The target is an RNA-binding protein from Pedobacter frigoris: MVKLHVVGFPSHFGEIELLELFSLYVIVDDLYFVTDRNTGLKLGYAFVGLKDEIAADRAIANINGSMIGRNKLKVSLAITRSSK

The starting nanobody, numbered sequentially along its chain, is: QVQLQESGGGLVQAGGSLRLSCAASGYTSGIYLMGWYRQAPGKEREFVAAILSSGITNYADSVKGRFTISRDNAKNTVYLQMNSLKPEDTAVYYCAATRVGGGVRTYWGQGTQVTVSS

All structures and binding effects here are computed rather than measured, and they may be mistaken.

Problem: Is a nanobody with leucine 33 to valine, asparagine 58 to serine and tyrosine 59 to phenylalanine predicted to outperform the starting sequence?

Solution: Yes, and it becomes the parent sequence. In CDR1, Leu33 only grazes target Ser23, whereas Val33 packs against Ser23 and Leu19. In CDR2, Ser58 keeps asparagine's packing on target Leu24 and adds a hydrogen bond to its backbone. Phe59 newly brushes target Arg58. A closer fit along this helix may explain the gain, but no substitution can be credited individually.

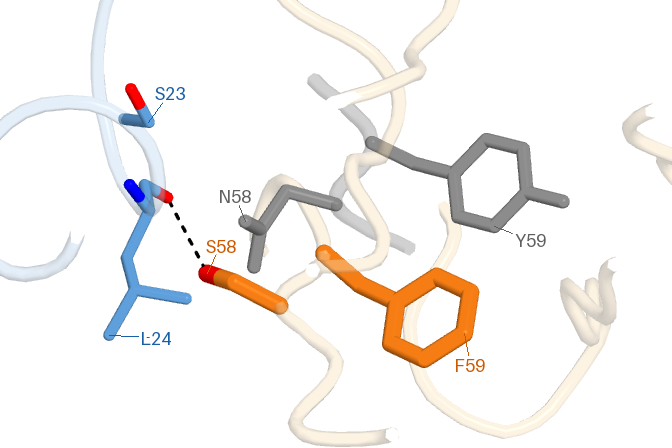
Asparagine 58 to serine and tyrosine 59 to phenylalanine near target Ser23 and Leu24, with old side chains gray, new ones orange and target residues blue. Each close-up shows one of several predicted models, with close polar atoms joined by dashes; the text follows the consensus of the predictions, so the two can differ.

Problem: Is glycine 35 to tryptophan harmful or helpful to the modelled complex?

Solution: Harmful. Gly35 in CDR1 has no steady contact, while Trp35 packs on target Ser23, Val26 and Ile27. However, framework Glu44 loses target Ile54 and Phe47 loses target Tyr25, suggesting that in this sequence the ring fits at a cost elsewhere.

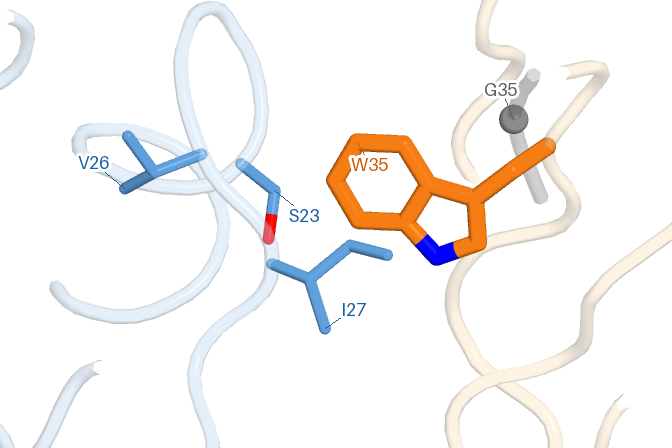
Glycine 35 to tryptophan, with target Ser23, Val26 and Ile27.

Problem: What does serine 58 to glutamate do to predicted affinity?

Solution: It lowers it sharply. Ser58 hydrogen bonds to the backbone of target Leu24, whereas the mutant cannot be placed reliably. Glutamate is longer and cannot donate a hydrogen bond when charged, so it probably suits this spot poorly.

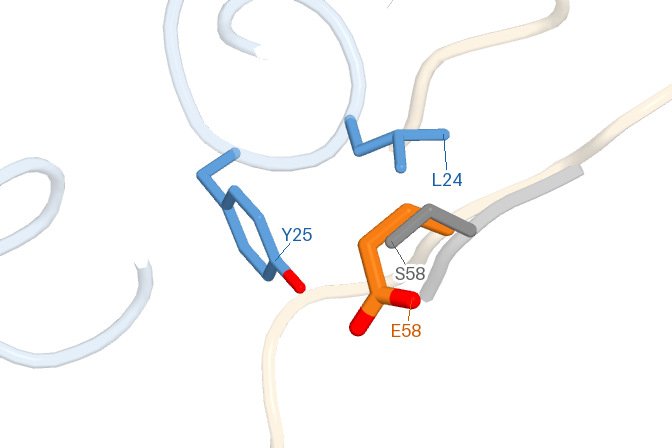
Serine 58 to glutamate, with target Leu24 and Tyr25.

Problem: How does valine 104 to asparagine rate for predicted binding?

Solution: Very harmful, most likely. Val104 in CDR3 packs on target Leu31, and with asparagine no convincing complex emerges. A polar amide is plausibly a poor partner for that hydrophobic side chain.

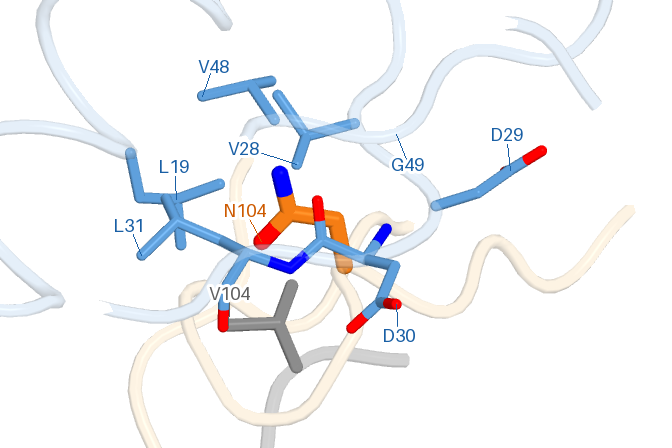
Valine 104 to asparagine, laid onto the parent's pose, with target Leu19, Val28, Asp29, Asp30 and Leu31.

Problem: Would valine 100 to tryptophan, glycine 103 to tyrosine and valine 104 to histidine give a stronger or weaker predicted binder?

Solution: Much weaker. In the parent, Val100 grazes target Glu15, Ile16 and Leu19, Gly103 grazes Glu15, and Val104 rests on Leu31. The mutant's placement is uncertain. Crowding CDR3 with rings may be responsible, or again putting a polar residue at 104.

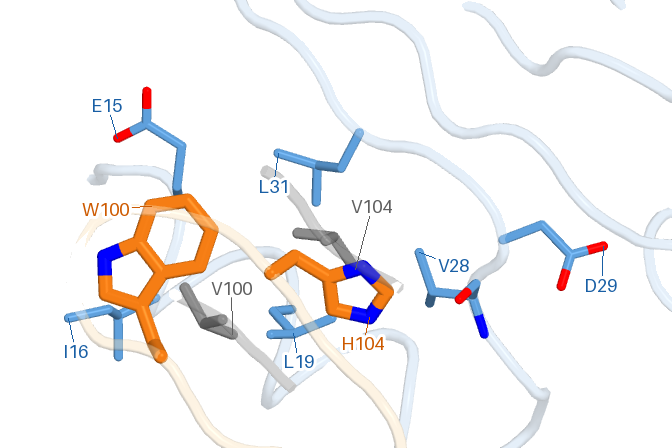
Valine 104 to histidine and valine 100 to tryptophan, with target Glu15, Ile16, Leu19 and Leu31.

Problem: Is the mutant with serine 54 to asparagine, serine 58 to glutamate and glycine 103 to proline expected to outperform the parent sequence?

Solution: No, it underperforms. Asn54 in CDR2 turns a light touch on target Glu20 into a hydrogen bond, while Pro103 loses glycine's slight contact with target Glu15. Glu58 packs on target Leu24 but lacks serine's backbone bond, consistent with its poor showing alone.

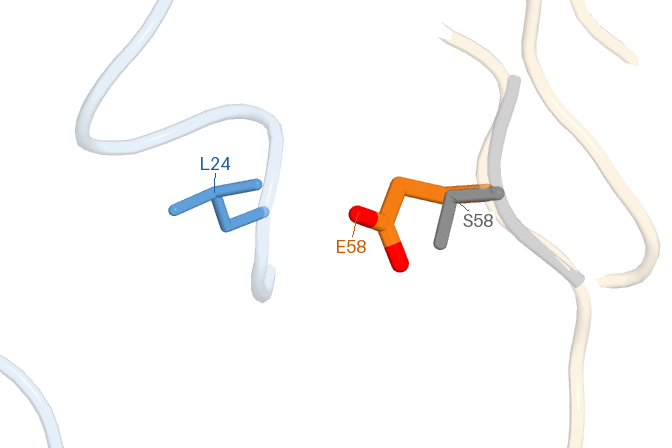
Serine 58 to glutamate beside target Leu24, with the old binder laid onto the new pose.

Problem: Is threonine 106 to tyrosine predicted to harm or help the complex?

Solution: It harms it greatly. Thr106 in CDR3 hydrogen bonds to the backbone of target Val28, and the mutant has no dependable binding arrangement. With these neighbours, the larger ring may be hard to accommodate.

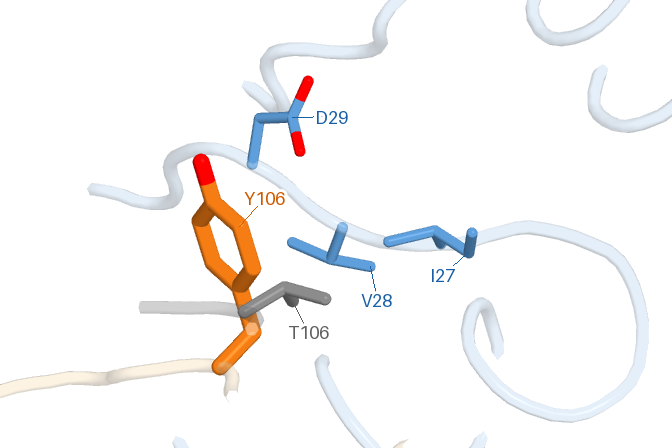
Threonine 106 to tyrosine, with target Ile27, Val28 and Asp29.

Problem: What do alanine 50 to serine, valine 100 to tryptophan and threonine 106 to tyrosine together do to predicted affinity?

Solution: They leave it about unchanged, so the parent stays. Ser50 in CDR2 trades alanine's brush with target Ser23 for packing and a backbone hydrogen bond at Leu24. Trp100 packs on target Glu15, Ile16 and Leu19, which valine only grazes. Tyr106 gives up the bond to target Val28 but packs on Ile27 and hydrogen bonds to Asp29. Meanwhile Val33 loses target Leu19. Tyrosine at 106 is thus tolerated in this company, though which partner compensates is unresolved.

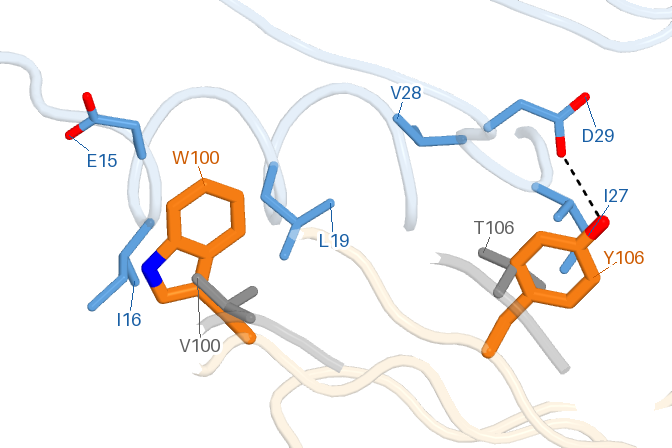
Threonine 106 to tyrosine and valine 100 to tryptophan, with target Glu15, Ile16, Leu19, Ile27, Val28 and Asp29.

Problem: How would you rate glycine 30 to asparagine for predicted binding?

Solution: Beneficial, most likely, and the mutant becomes the parent sequence. Neither residue at this CDR1 position touches the target steadily, so contacts do not explain the gain.

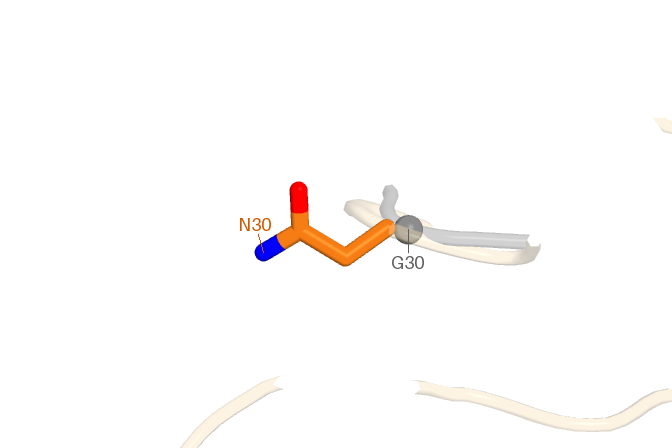
Glycine 30 to asparagine, with no target residue close enough to draw.

Problem: With serine 53 to threonine, isoleucine 56 to glycine and valine 104 to isoleucine, is predicted binding stronger or weaker?

Solution: Weaker. In CDR2, position 53 stays off the target and 56 still just skims target Leu24. Ile104 keeps valine's contact with target Leu31 and exchanges Glu15 for Leu19, Val28 and Asp30. Elsewhere, Val33 loses target Leu19 and Phe47 loses target Tyr25. Those losses may outweigh the added packing, but the responsible substitution is unclear.

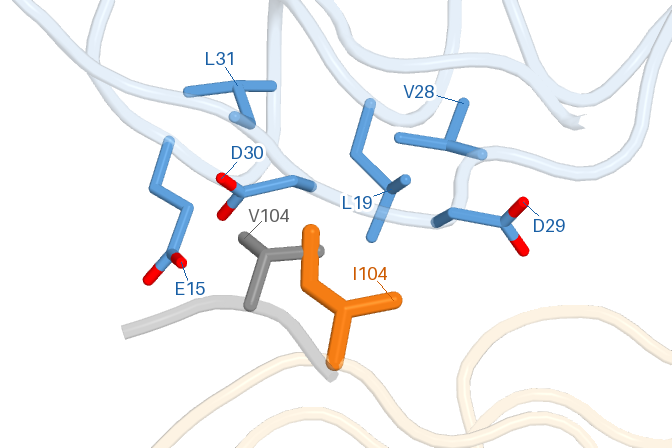
Valine 104 to isoleucine, with target Glu15, Leu19, Val28, Asp30 and Leu31.

Problem: Is the mutant with glycine 35 to tryptophan, threonine 98 to serine and valine 104 to isoleucine predicted to outperform the parent sequence?

Solution: Yes, and it is the new parent. Where Gly35 only brushes target Ile27, Trp35 packs on Ser23, Val26 and Ile27 and hydrogen bonds to the Ser23 backbone. In CDR3, Ser98 gives up threonine's packing on target Leu19 and grazes Ile27, while position 104 shifts from target Glu15 and Leu31 to Leu19, Val28 and Asp30. Phe47, Ala50 and Leu52 also settle onto target Leu24.

Trp35 and Ile104 each appear in an earlier unfavorable mutant, so context seems to matter. Perhaps the smaller Ser98 makes room for them, but no mutant tests that alone.

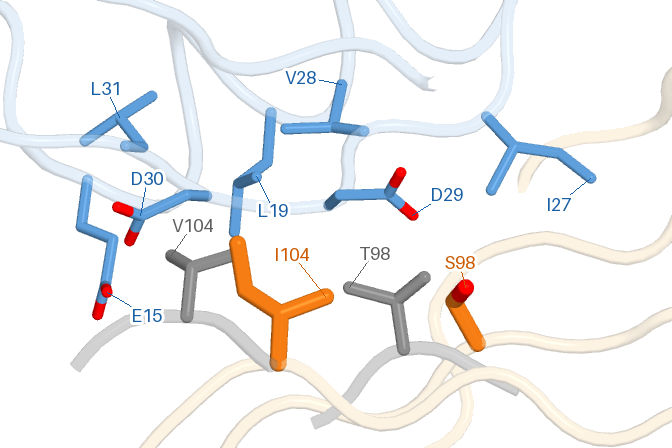
Valine 104 to isoleucine and threonine 98 to serine, with target Glu15, Leu19, Ile27, Val28, Asp30 and Leu31.

Problem: Are isoleucine 56 to glycine, glycine 102 to arginine and glycine 103 to alanine harmful or helpful to the modelled complex?

Solution: Neither; they are roughly neutral. Packing on target Leu24 fades to a light touch at position 56, while 102 and 103 in CDR3 remain without steady contacts. Ser54 gains a hydrogen bond to target Glu20 and Ser58 reaches target Tyr25, possibly offsetting the loss.

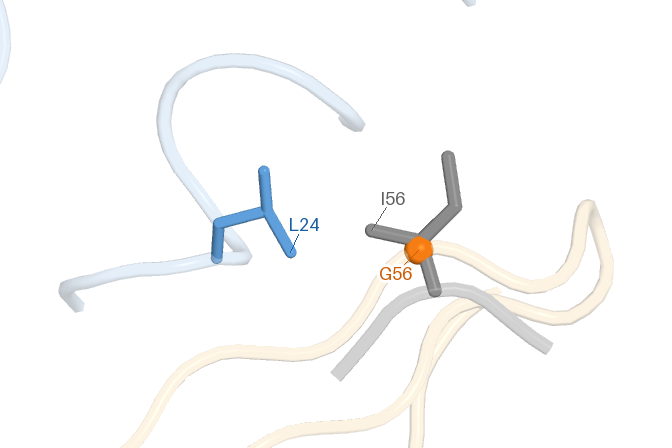
Isoleucine 56 to glycine in the combined mutant, with target Leu24.

Problem: What does isoleucine 56 to glycine alone do to predicted affinity?

Solution: It leaves it essentially unchanged. Glycine again loses most of isoleucine's contact with target Leu24, and Ser58 picks up target Tyr25. With other residues surrounding Leu24, the Ile56 side chain appears dispensable.

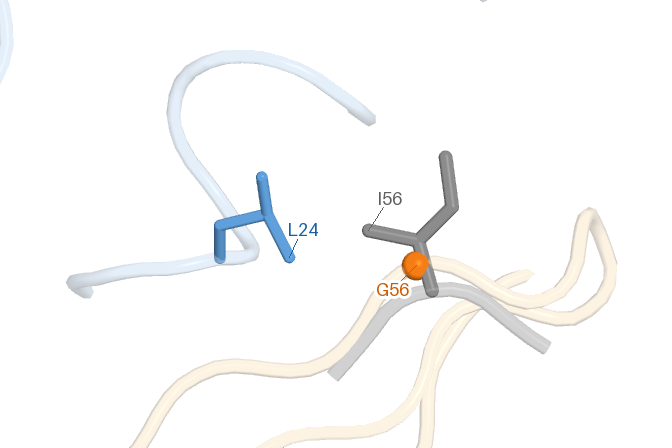
Isoleucine 56 to glycine alone, with target Leu24.

Problem: How do tyrosine 32 to lysine, tryptophan 35 to glycine and isoleucine 104 to valine rate for predicted binding?

Solution: Very harmful, most likely. Tyr32 in CDR1 packs on target Ile16 and Leu19 and hydrogen bonds to Ser23, whereas Lys32 merely grazes Ile16 and Leu19. Gly35 replaces tryptophan's packing and bond with a faint touch on target Ile27. Val104 loses target Val28, though it gains packing and a backbone-to-backbone bond at Leu31. Phe47, Ala50 and Leu52 all leave target Leu24. Removing both aromatic rings probably costs more than valine recovers.

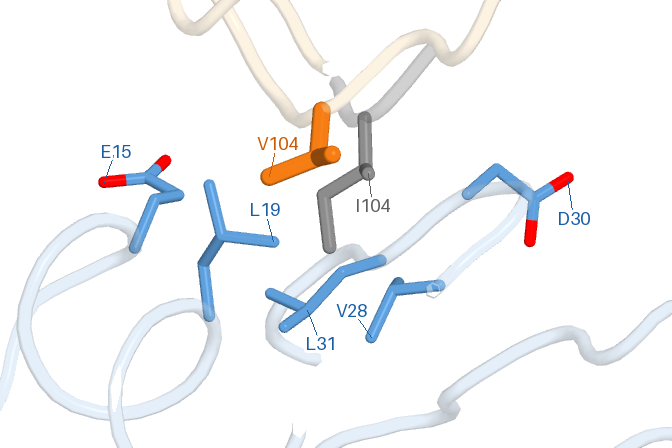
Isoleucine 104 to valine, with the old binder laid onto the new pose near target Leu19, Val28, Asp30 and Leu31.

Problem: Would glycine 102 to arginine make a stronger or weaker predicted binder?

Solution: Neither; it is comparable to the parent. Both residues lack steady target contacts, so the added charge apparently finds no partner, despite the target's acidic residues.

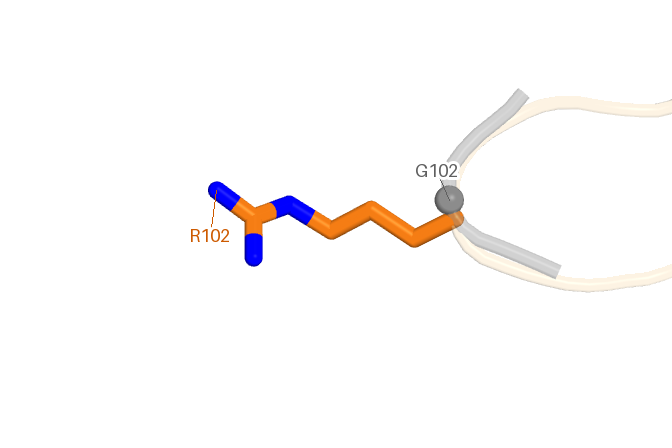
Glycine 102 to arginine, with no target residue near enough to show.

Problem: Is the mutant with tryptophan 35 to valine, valine 100 to lysine and isoleucine 104 to arginine expected to outperform the parent sequence?

Solution: No, it underperforms badly, and its position on the target is unresolved. Valine cannot supply tryptophan's side-chain bond to target Ser23 or its broad packing surface. Val100 and Ile104 both lie against target Leu19, where charged replacements are probably unwelcome. Any of these substitutions could contribute.

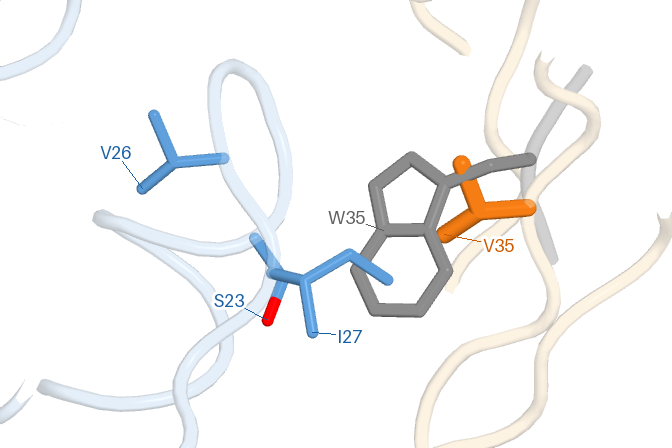
Tryptophan 35 to valine, with target Ser23, Val26 and Ile27.

Problem: Do tyrosine 32 to glutamate, serine 58 to glutamine and threonine 106 to isoleucine harm or help the predicted complex?

Solution: They harm it severely, leaving no trustworthy model of the interface. In the parent, Tyr32 covers target Ile16 and Leu19, Ser58 bonds to the Leu24 backbone, and Thr106 packs on Ile27. Glu32 would bring negative charge beside hydrophobic residues and near target Glu20, and glutamine may be too long at 58, but the effects cannot be separated.

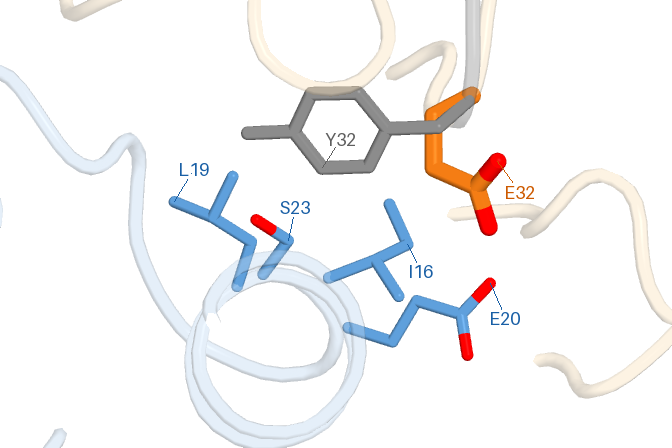
Tyrosine 32 to glutamate, laid onto the parent's pose, with target Ile16, Leu19, Glu20 and Ser23.

Problem: What do tryptophan 35 to glycine, isoleucine 56 to serine and serine 58 to asparagine do to predicted affinity?

Solution: They lower it greatly. Asn58 preserves serine's bond and packing at target Leu24 and adds Tyr25, while Ser56 loosens isoleucine's hold on Leu24. Gly35 loses tryptophan's contacts apart from a trace at target Ile27. Tyr32 also leaves target Leu19, and Phe47 and Ala50 leave target Leu24. Since trimming position 56 alone is neutral, losing Trp35 is the likeliest cause.

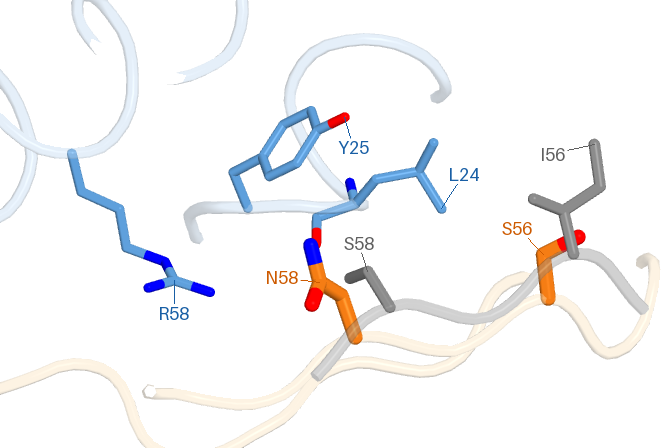
Serine 58 to asparagine and isoleucine 56 to serine, with target Leu24, Tyr25 and Arg58.

Problem: How does glycine 103 to alanine rate for predicted binding?

Solution: Neutral, most likely, and the parent stays. Neither residue makes steady contact with the target, so the extra methyl group seems to matter little.

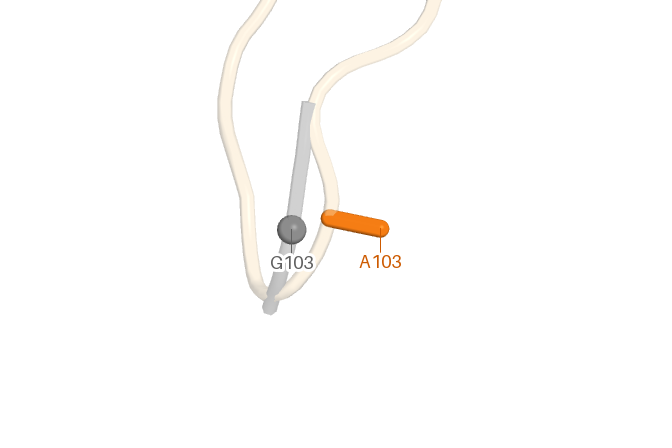
Glycine 103 to alanine, with no target residue within drawing range.

The best design is therefore the current parent sequence, which adds Asn30, Val33, Trp35, Ser58, Phe59, Ser98 and Ile104 to the starting nanobody. Its interface is modelled with confidence, and it is predicted to bind far better than the start: QVQLQESGGGLVQAGGSLRLSCAASGYTSNIYVMWWYRQAPGKEREFVAAILSSGITSFADSVKGRFTISRDNAKNTVYLQMNSLKPEDTAVYYCAASRVGGGIRTYWGQGTQVTVSS

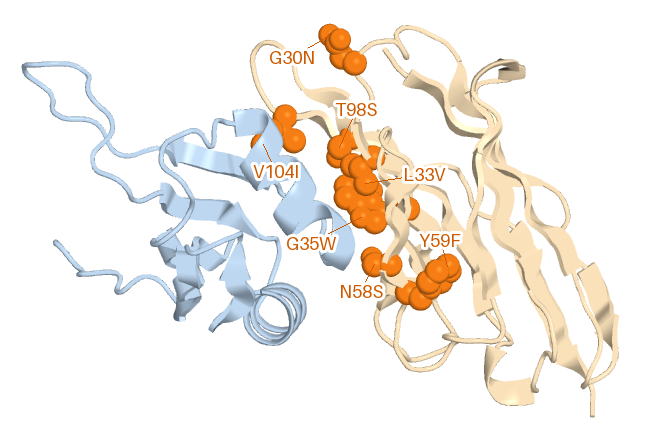
The final complex, with the target pale blue, the binder pale orange and side chains that differ from the start as orange spheres.

The predictions favor a binder that covers the target's hydrophobic Ile16, Leu19, Leu24, Val26, Ile27 and Val28 and adds well-placed hydrogen bonds. On the nanobody, that means tyrosine at 32 and tryptophan at 35, both packing and bonding to target Ser23, with the tryptophan favored alongside Ser98 and Ile104. Position 58 suits a short hydrogen-bond donor for the target Leu24 backbone, while Phe47, Ala50 and Leu52 surround that leucine. Position 104 suits a branched hydrophobic side chain, and Tyr37, Thr106 and Trp108 cover target Ile27.

Positions 56, 102 and 103 tolerate some change, and Asn30 is favored for reasons the contacts do not reveal. The predictions discourage glutamate at 58, polar residues at 104, tyrosine at 106 on its own, and combinations that put charge at 32 or remove Trp35 once the interface has formed around it.